Substitutions in a nanobody against an ESAT-6-like protein

The target is a bacterial ESAT-6-like protein. Its binding site is a helical surface on which leucine and valine side chains lie among polar and charged ones.

Target sequence: MNMDDVHREMLQFRAALLDFNTHLGEALNNLETQHAEIAPHWKDEARQHYDEQWTQLHEIARRYVNQESVTHVEFLNSKLDALDRYLHGG

Starting nanobody (VHH) sequence: QVQLQESGGGLVQAGGSLRLSCTTSGRITRTDLYSWFRQAPGEEREFVGAIRRISDSPDYADSVKGRFTISRDNAKNTFYLQMNSLKTEDTAVYYCAAIAYDRDYPGSFYLYWGQGTQVTVSS

Predicted complex (target, then binder):
């Protein structure tokens, strides 16, 4: 595999990652909506355990979708830019 | 060319307020995520906050929560960062970013950055 092939594969990976991040954001929004619809009716210990699990999942997912996803794509952009400079001289 | 452009930066006293705007080019459509980042000299770029296209629930970094508010006006292709109760540690270059489609690259979905606007908070 030459560096032109590596560059093409990295471009394909970036496209796939962006698509994945978009779908994950949509799924998270659906979960947030559904969680909000059930929350008002339940005050027992089962509800408390559900809320604890939801809070852990939600914080991890929100951090990735809203914050870390951007830095991951930017890291790829940085490496693609460096590889492009290598392939085209300079 | 320029897909996002920040405006509204400047010099402000501590405790003051400032509103930044980020206008997206008419080429940018269907923005999935709007975000604000900032970078002080000698520091790494820092997440400030974000709002997804299909959500009215913005997310914020702990350092700005309760003081900063993100909003968007989809009809004007603009999103905003309202900064209240500013502190000297908020001094930085502020960048807007968007994950969106560019009409001139059909089927493309990219991360776009503005060029940055300076915010300086004096004591």
């Amino acid at each position: 595999m030459n560096m032109d092939d590596v560059h093409r594969e990295m471009l394909q990976f970036r496209a796939a990652l962006l698509d994945f991040n978009t779908h994950l954001g949509e799924a998270l929004n659906n979960l947030e909506t559904q969680h909000a619809e059930i929350a008002p009716h339940w005050k027992d210990e089962a509800r408390q355990h559900y809320d604890e699990q939801w809070t852990q999942l939600h914080e991890i997912a929100r951090r990735y979708v809203n914050q870390e996803s951007v830095t991951h794509v930017e890291f790829l952009n940085s490496k693609l830019d460096a590889l492009d400079r290598y392939l085209h001289g300079g | 060319q320029v897909q996002l452009q920040e405006s509204g930066g400047g010099l402000v006293q501590a405790g003051g307020s400032l509103r930044l705007s980020c206008t997206t080019s008419g080429r940018i459509t269907r923005t999935d995520l709007y975000s604000w980042f900032r970078q002080a000299p000698g520091e790494e770029r820092e997440f400030v906050g974000a709002i997804r296209r299909i959500s009215d629930s913005p997310d914020y970094a702990d350092s700005v929560k309760g003081r900063f508010t993100i909003s968007r006006d989809n009809a004007k292709n603009t999103f905003y960062l309202q900064m209240n109760s500013l502190k000297t540690e908020d001094t930085a270059v502020y960048y807007c970013a968007a994950i969106a489609y560019d009409r001139d690259y059909p089927g493309s979905f990219y991360l776009y950055w503005g060029q940055g606007t300076q915010v300086t908070v004096s004591s």

All structures here are predicted, and every outcome is computed from them rather than measured. Numbering runs sequentially along each chain, not by an antibody scheme, and residues belong to the nanobody unless marked as the target's. Each design is made from the baseline, meaning the best design so far.

1. The first design has aspartate in place of Tyr110, a CDR3 residue that only grazes target Arg14 and Leu18. Relative to the starting baseline, it is predicted to bind far better. Asp110 forms a salt bridge with target Arg14 and a hydrogen bond to target Asn77, so complementary charge probably explains the gain. The substitution is carried forward.

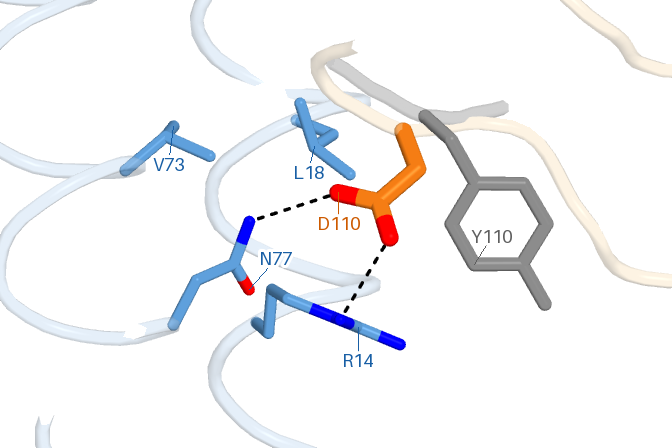
Aspartate (orange) in place of Tyr110 (gray), with target Arg14, Leu18 and Asn77 (blue). Only one of the repeated predictions is pictured each time, with dashes for its possible hydrogen bonds; the discussion ignores those that don't recur across predictions.

2. This design has proline in place of Asp32, serine in place of Asp59 and methionine in place of Ile99. The old residues respectively hydrogen-bond to target Thr22, pair with target Arg62 and rest on target Leu18. Against the baseline, the substitutions sharply lower predicted affinity. No reliable complex emerges, and although losing the Asp59 salt bridge may contribute, no single cause is isolated.

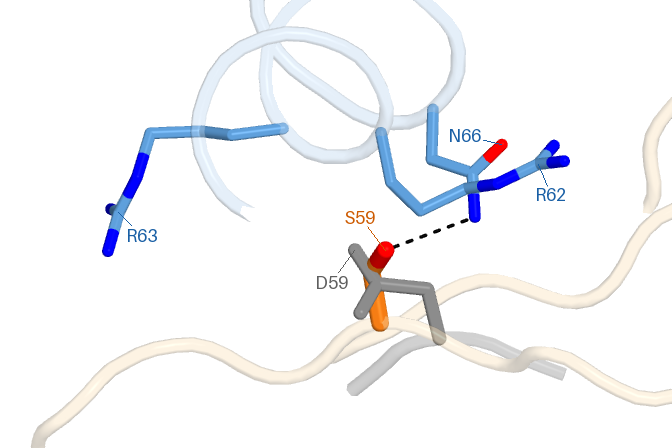
Serine in place of Asp59, with target Arg62 and Asn66.

3. Asparagine in place of Asp32 alters the CDR1 residue that hydrogen-bonds to target Thr22. As a result, predicted affinity is lost. Asn32 merely brushes target Thr22, Gly25 and Glu26, suggesting that the neutral amide holds the threonine less well than the carboxylate does.

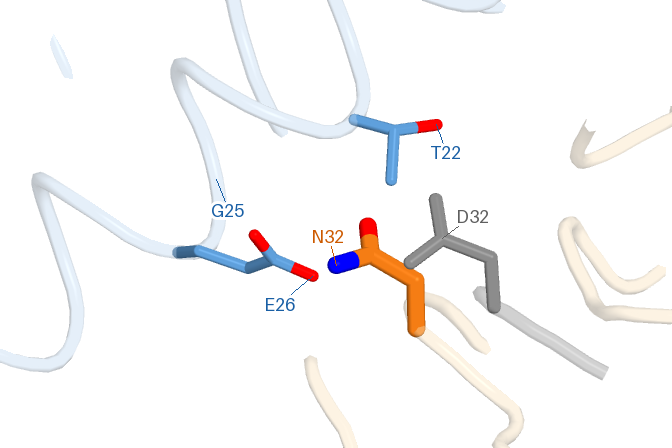
Asparagine in place of Asp32, with target Thr22, Gly25 and Glu26.

4. Leucine in place of Ile54 accompanies asparagine in place of Ser55 and aspartate in place of Leu111. Ile54 contacts target Glu26 and Asn29, Ser55 skims target Asn29 and Glu32, and Leu111 covers target Val70, Val73 and Glu74. For this combination, modelled binding gets much worse, with no dependable pose. A carboxylate facing the valines is a plausible cause, though it is not tested alone.

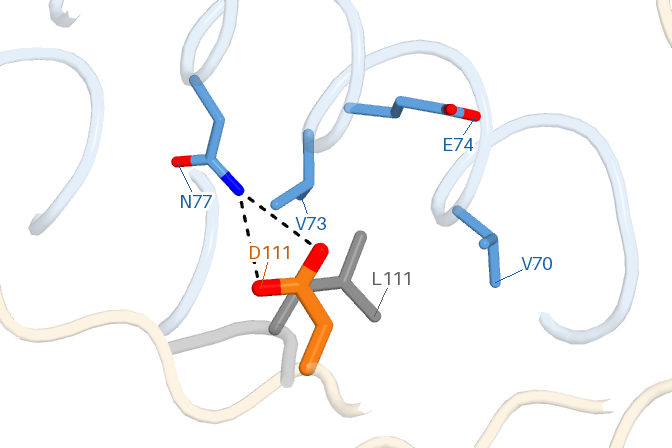
Aspartate in place of Leu111, with target Val70, Val73 and Glu74.

5. Tyrosine in place of Leu111 changes only the CDR3 residue covering those valines. Relative to the baseline, the design is expected to bind worse. Tyr111 keeps the valine contacts, reaches target Leu18 and hydrogen-bonds to target Asn21, but Asp32 loses its hold on target Thr22. Accommodating the longer side chain may cost more than its contacts return.

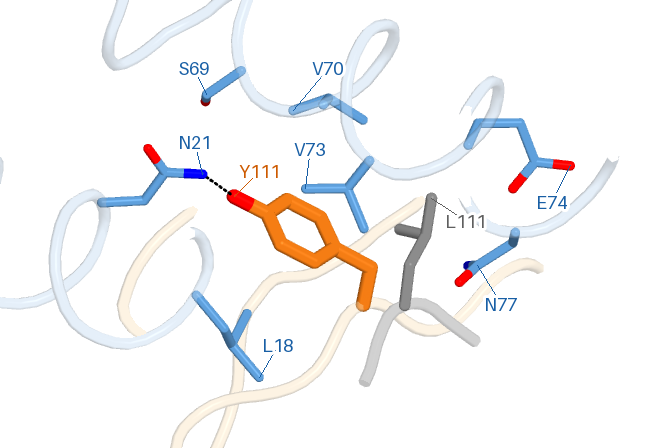
Tyrosine in place of Leu111, with target Leu18, Asn21, Val70 and Val73.

6. Glutamine in place of Arg52 alters a CDR2 residue lying against target Gly25 and Val65. The substitution keeps predicted affinity near baseline. Gln52 preserves both contacts and hydrogen-bonds to the backbone of target Gly25, so the positive charge seems dispensable in this setting. The baseline retains arginine.

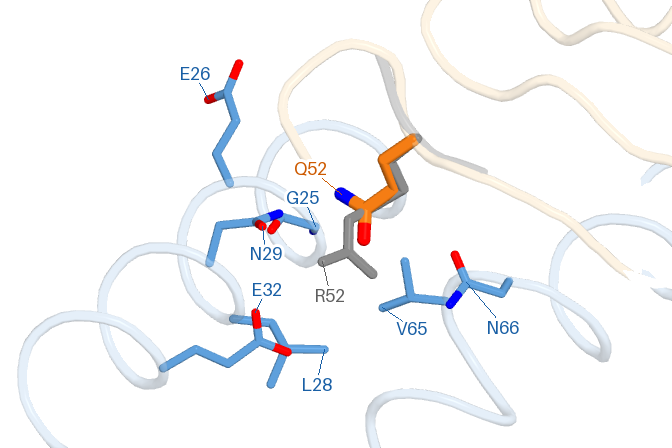
Glutamine in place of Arg52, with target Gly25 and Val65.

7. This design has asparagine in place of Leu33, phenylalanine in place of Ser55 and valine in place of Ile99. Leu33 lightly touches target Val65, Asn66 and Val70, Ser55 skims target Asn29 and Glu32, and Ile99 rests on target Leu18. As a result of these substitutions, much predicted affinity is lost. Asn33 hydrogen-bonds to the backbone of target Val65, while Phe55 and Val99 make only glancing contact. Reduced nonpolar packing may contribute, as may Asp32 leaving target Thr22 and approaching the like-charged target Glu26.

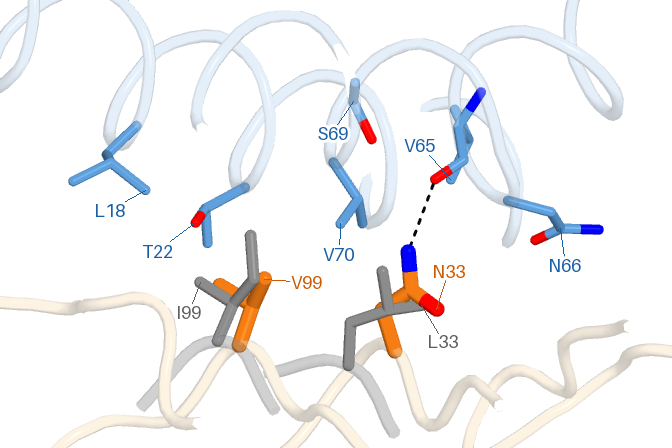
Asparagine in place of Leu33 and valine in place of Ile99, with target Leu18, Thr22 and Val65.

8. Tyrosine in place of Ser57, which has no steady contact, accompanies lysine in place of Asp110, the partner of target Arg14. For this pair, modelled binding gets worse. Tyr57 lies against target Glu32 and His58, but Lys110 only grazes target Leu18. The lost salt bridge probably outweighs anything the ring adds.

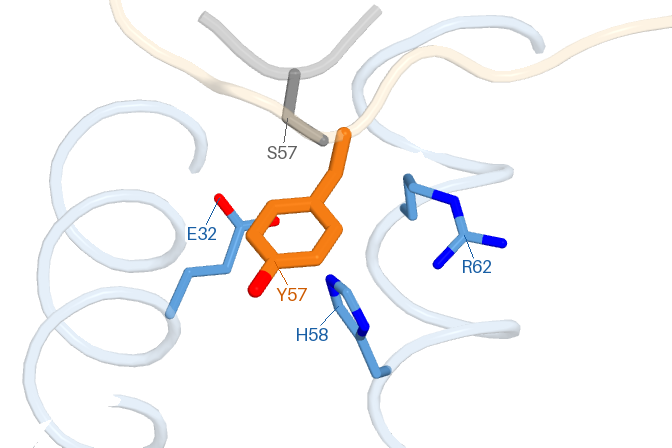
Tyrosine in place of Ser57, with target Glu32 and His58.

9. Tyrosine in place of Pro58 changes a CDR2 residue in faint contact with target Arg62. Relative to the baseline, the design is predicted to bind far worse. Tyr58 hardly engages the target, and packing by Arg52 and Ile99 diminishes. Proline may support the loop's shape, a role its own contacts would not reveal.

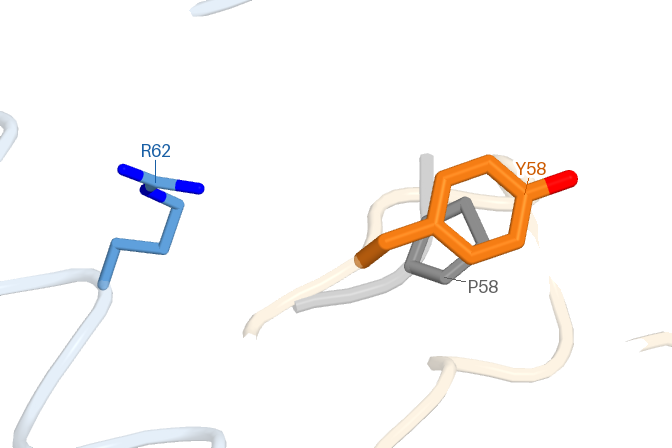
Tyrosine in place of Pro58, with target Arg62.

10. Histidine in place of Leu111 again varies the contact with target Val70, Val73 and Glu74. Against the baseline, it greatly lowers predicted affinity. There is no trustworthy pose to inspect, but the polar imidazole is probably a poor match for the valines.

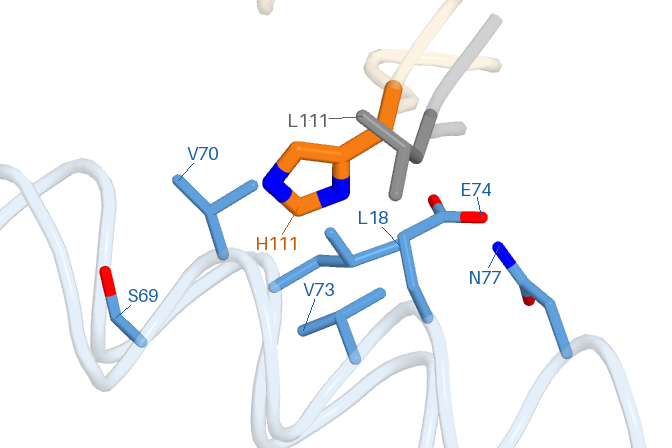
Histidine in place of Leu111, with target Val70, Val73 and Glu74.

11. CDR2 receives leucine in place of Arg52, glutamate in place of Ser57 and aspartate in place of Pro58. Of the old residues, only Arg52 makes firm contact, with target Gly25 and Val65. As a result of the substitutions, a large amount of computed affinity is lost, and the model settles on no reliable pose. Added negative charge near target Glu32 and an altered loop shape are both possible causes.

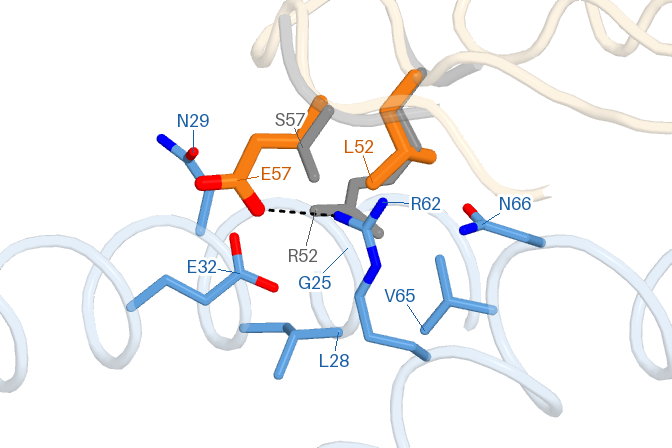
Leucine in place of Arg52 and glutamate in place of Ser57, with target Gly25, Glu32 and Val65.

12. Tyrosine in place of Arg52 sets a ring where arginine meets target Gly25 and Val65. Here, predicted binding gets much worse. Tyr52 keeps both contacts, while Asp59 loses its packing against target Arg62. These modest changes do not explain so large a drop.

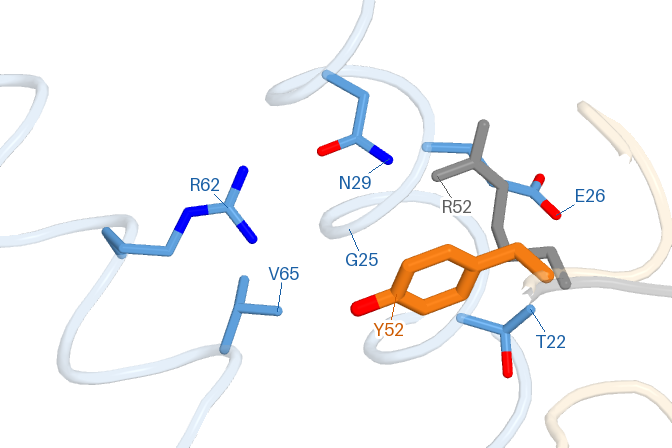
Tyrosine in place of Arg52, with the old binder laid onto the new pose beside target Gly25, Arg62 and Val65.

13. Threonine in place of Asp32 joins glutamate in place of Pro58. The aspartate hydrogen-bonds to target Thr22, and the proline brushes target Arg62. Relative to the baseline, the design is expected to bind worse. Glu58 makes a backbone hydrogen bond with target Arg62, but Thr32 has no steady contact. Losing the threonine partner on the target may matter, as in design 3, although the substitutions are not separated.

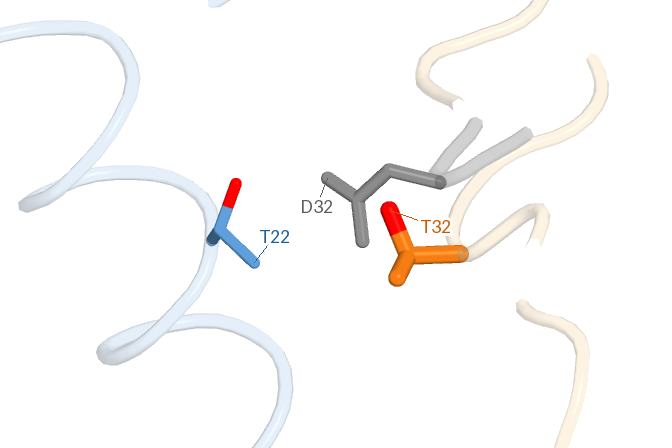
Threonine in place of Asp32, with target Thr22.

14. Phenylalanine in place of Ile54 joins proline in place of Phe109. Ile54 contacts target Glu26 and Asn29, and Phe109 contacts target Leu18. Against the baseline, the pair raises predicted affinity. Phe54 only grazes target Asn29, and Pro109 keeps the leucine contact. Elsewhere, Arg30 gains a salt bridge with target Glu26, while Asp32 leaves target Thr22. The benefit may therefore come from a shift in how the loops sit. Both substitutions are carried forward.

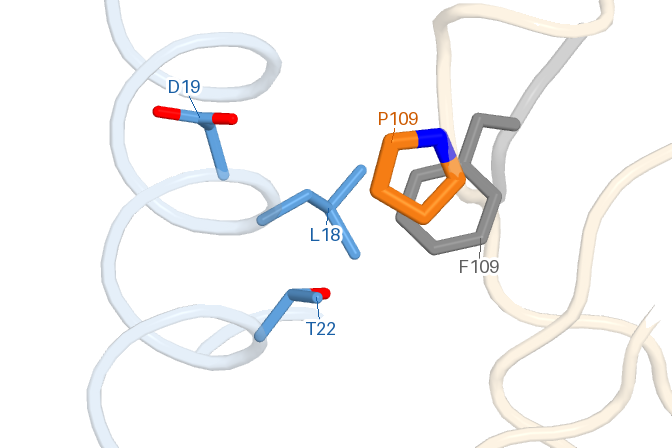
Proline in place of Phe109, with target Leu18 and Thr22.

15. This design has phenylalanine in place of each of Ser57, Ile99 and Leu111. In the current baseline, Ser57 skims target Arg62 and Asn66, Ile99 meets target Val70, and Leu111 covers target Val70, Val73 and Glu74. As a result of the substitutions, predicted affinity is gained. Phe57 lies against target Glu32 and His58, Phe99 against target Leu18, Asn21 and Thr22, and Phe111 against target Ser69, Val70 and Val73. Ser55 also gains a hydrogen bond to target Glu32. The rings probably cover the helices more fully, though none can be credited alone. All three are carried forward.

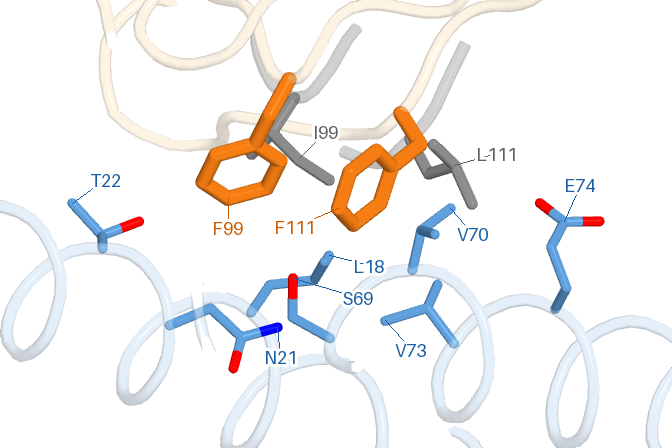
Phenylalanine in place of Leu111 and Ile99, with target Leu18, Asn21, Val70 and Val73.

16. Glutamine in place of Arg52 accompanies asparagine in place of Phe57 and leucine in place of Phe111. The rings make the contacts just described, and Arg52 now forms a salt bridge with target Glu32 and hydrogen bonds to target Asn29 and Asn66. For this combination, modelled binding gets much worse. Gln52 bonds to target Arg62, which loses its salt bridge with Asp59. Asn57 scarcely reaches target Glu32, while Leu111 still covers the valines. Glutamine was tolerated in design 6, but here it probably disrupts a richer polar network, alongside the loss of aromatic packing.

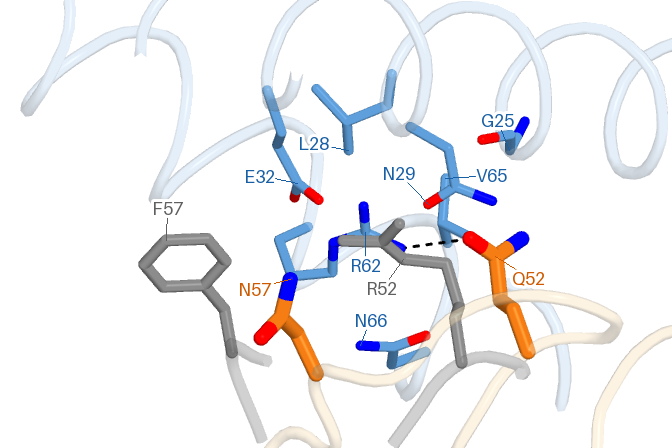
Glutamine in place of Arg52 and asparagine in place of Phe57, with target Asn29, Glu32 and Arg62.

17. Lysine in place of Phe57 and tryptophan in place of Phe111 change the ring on target Glu32 and His58 and the ring on target Ser69, Val70 and Val73. Relative to the baseline, the design is predicted to bind far worse. Lys57 finds no steady partner, Trp111 keeps only the valines, and Ser55 loses its hydrogen bond. Lost packing at position 57 or excess bulk at 111 could be responsible.

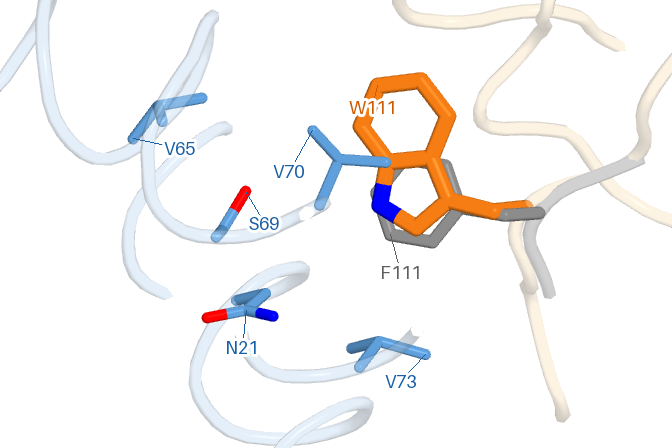
Tryptophan in place of Phe111, with target Ser69, Val70 and Val73.

Design 15 ranks highest and is predicted to bind far better than the start. It carries Phe54, Phe57, Phe99, Pro109, Asp110 and Phe111.

Its sequence is: QVQLQESGGGLVQAGGSLRLSCTTSGRITRTDLYSWFRQAPGEEREFVGAIRRFSDFPDYADSVKGRFTISRDNAKNTFYLQMNSLKTEDTAVYYCAAFAYDRDYPGSPDFYWGQGTQVTVSS

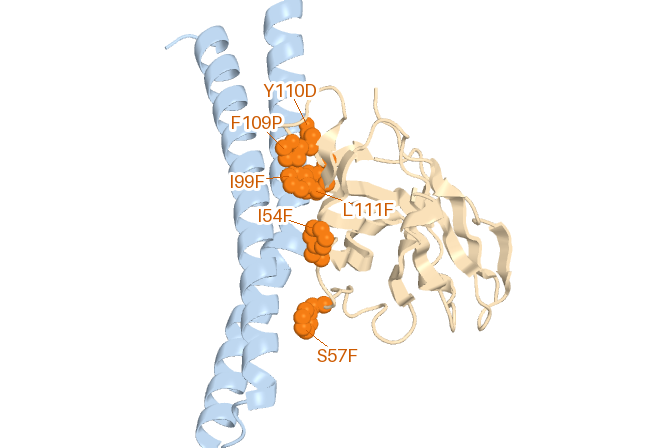
The final complex, with the target pale blue, the nanobody pale orange and side chains that differ from the start as orange spheres.

Against this target, the predictions favor nonpolar packing flanked by complementary charges. Asp110 opposite target Arg14 has the clearest support, while Asp59 pairs with target Arg62 and Arg52 with target Glu32. Phenylalanines at 57, 99 and 111 are favored as a group, covering target His58, Leu18 and the Val70 and Val73 patch respectively, with framework Phe37 and Trp113 also resting on target Val70. Phe54 and Pro109 are favored as a pair. The predictions argue for keeping Pro58, and against tyrosine at 52, polar or charged side chains at 111, and combinations that reverse the charge at 110 or remove the ring at 57.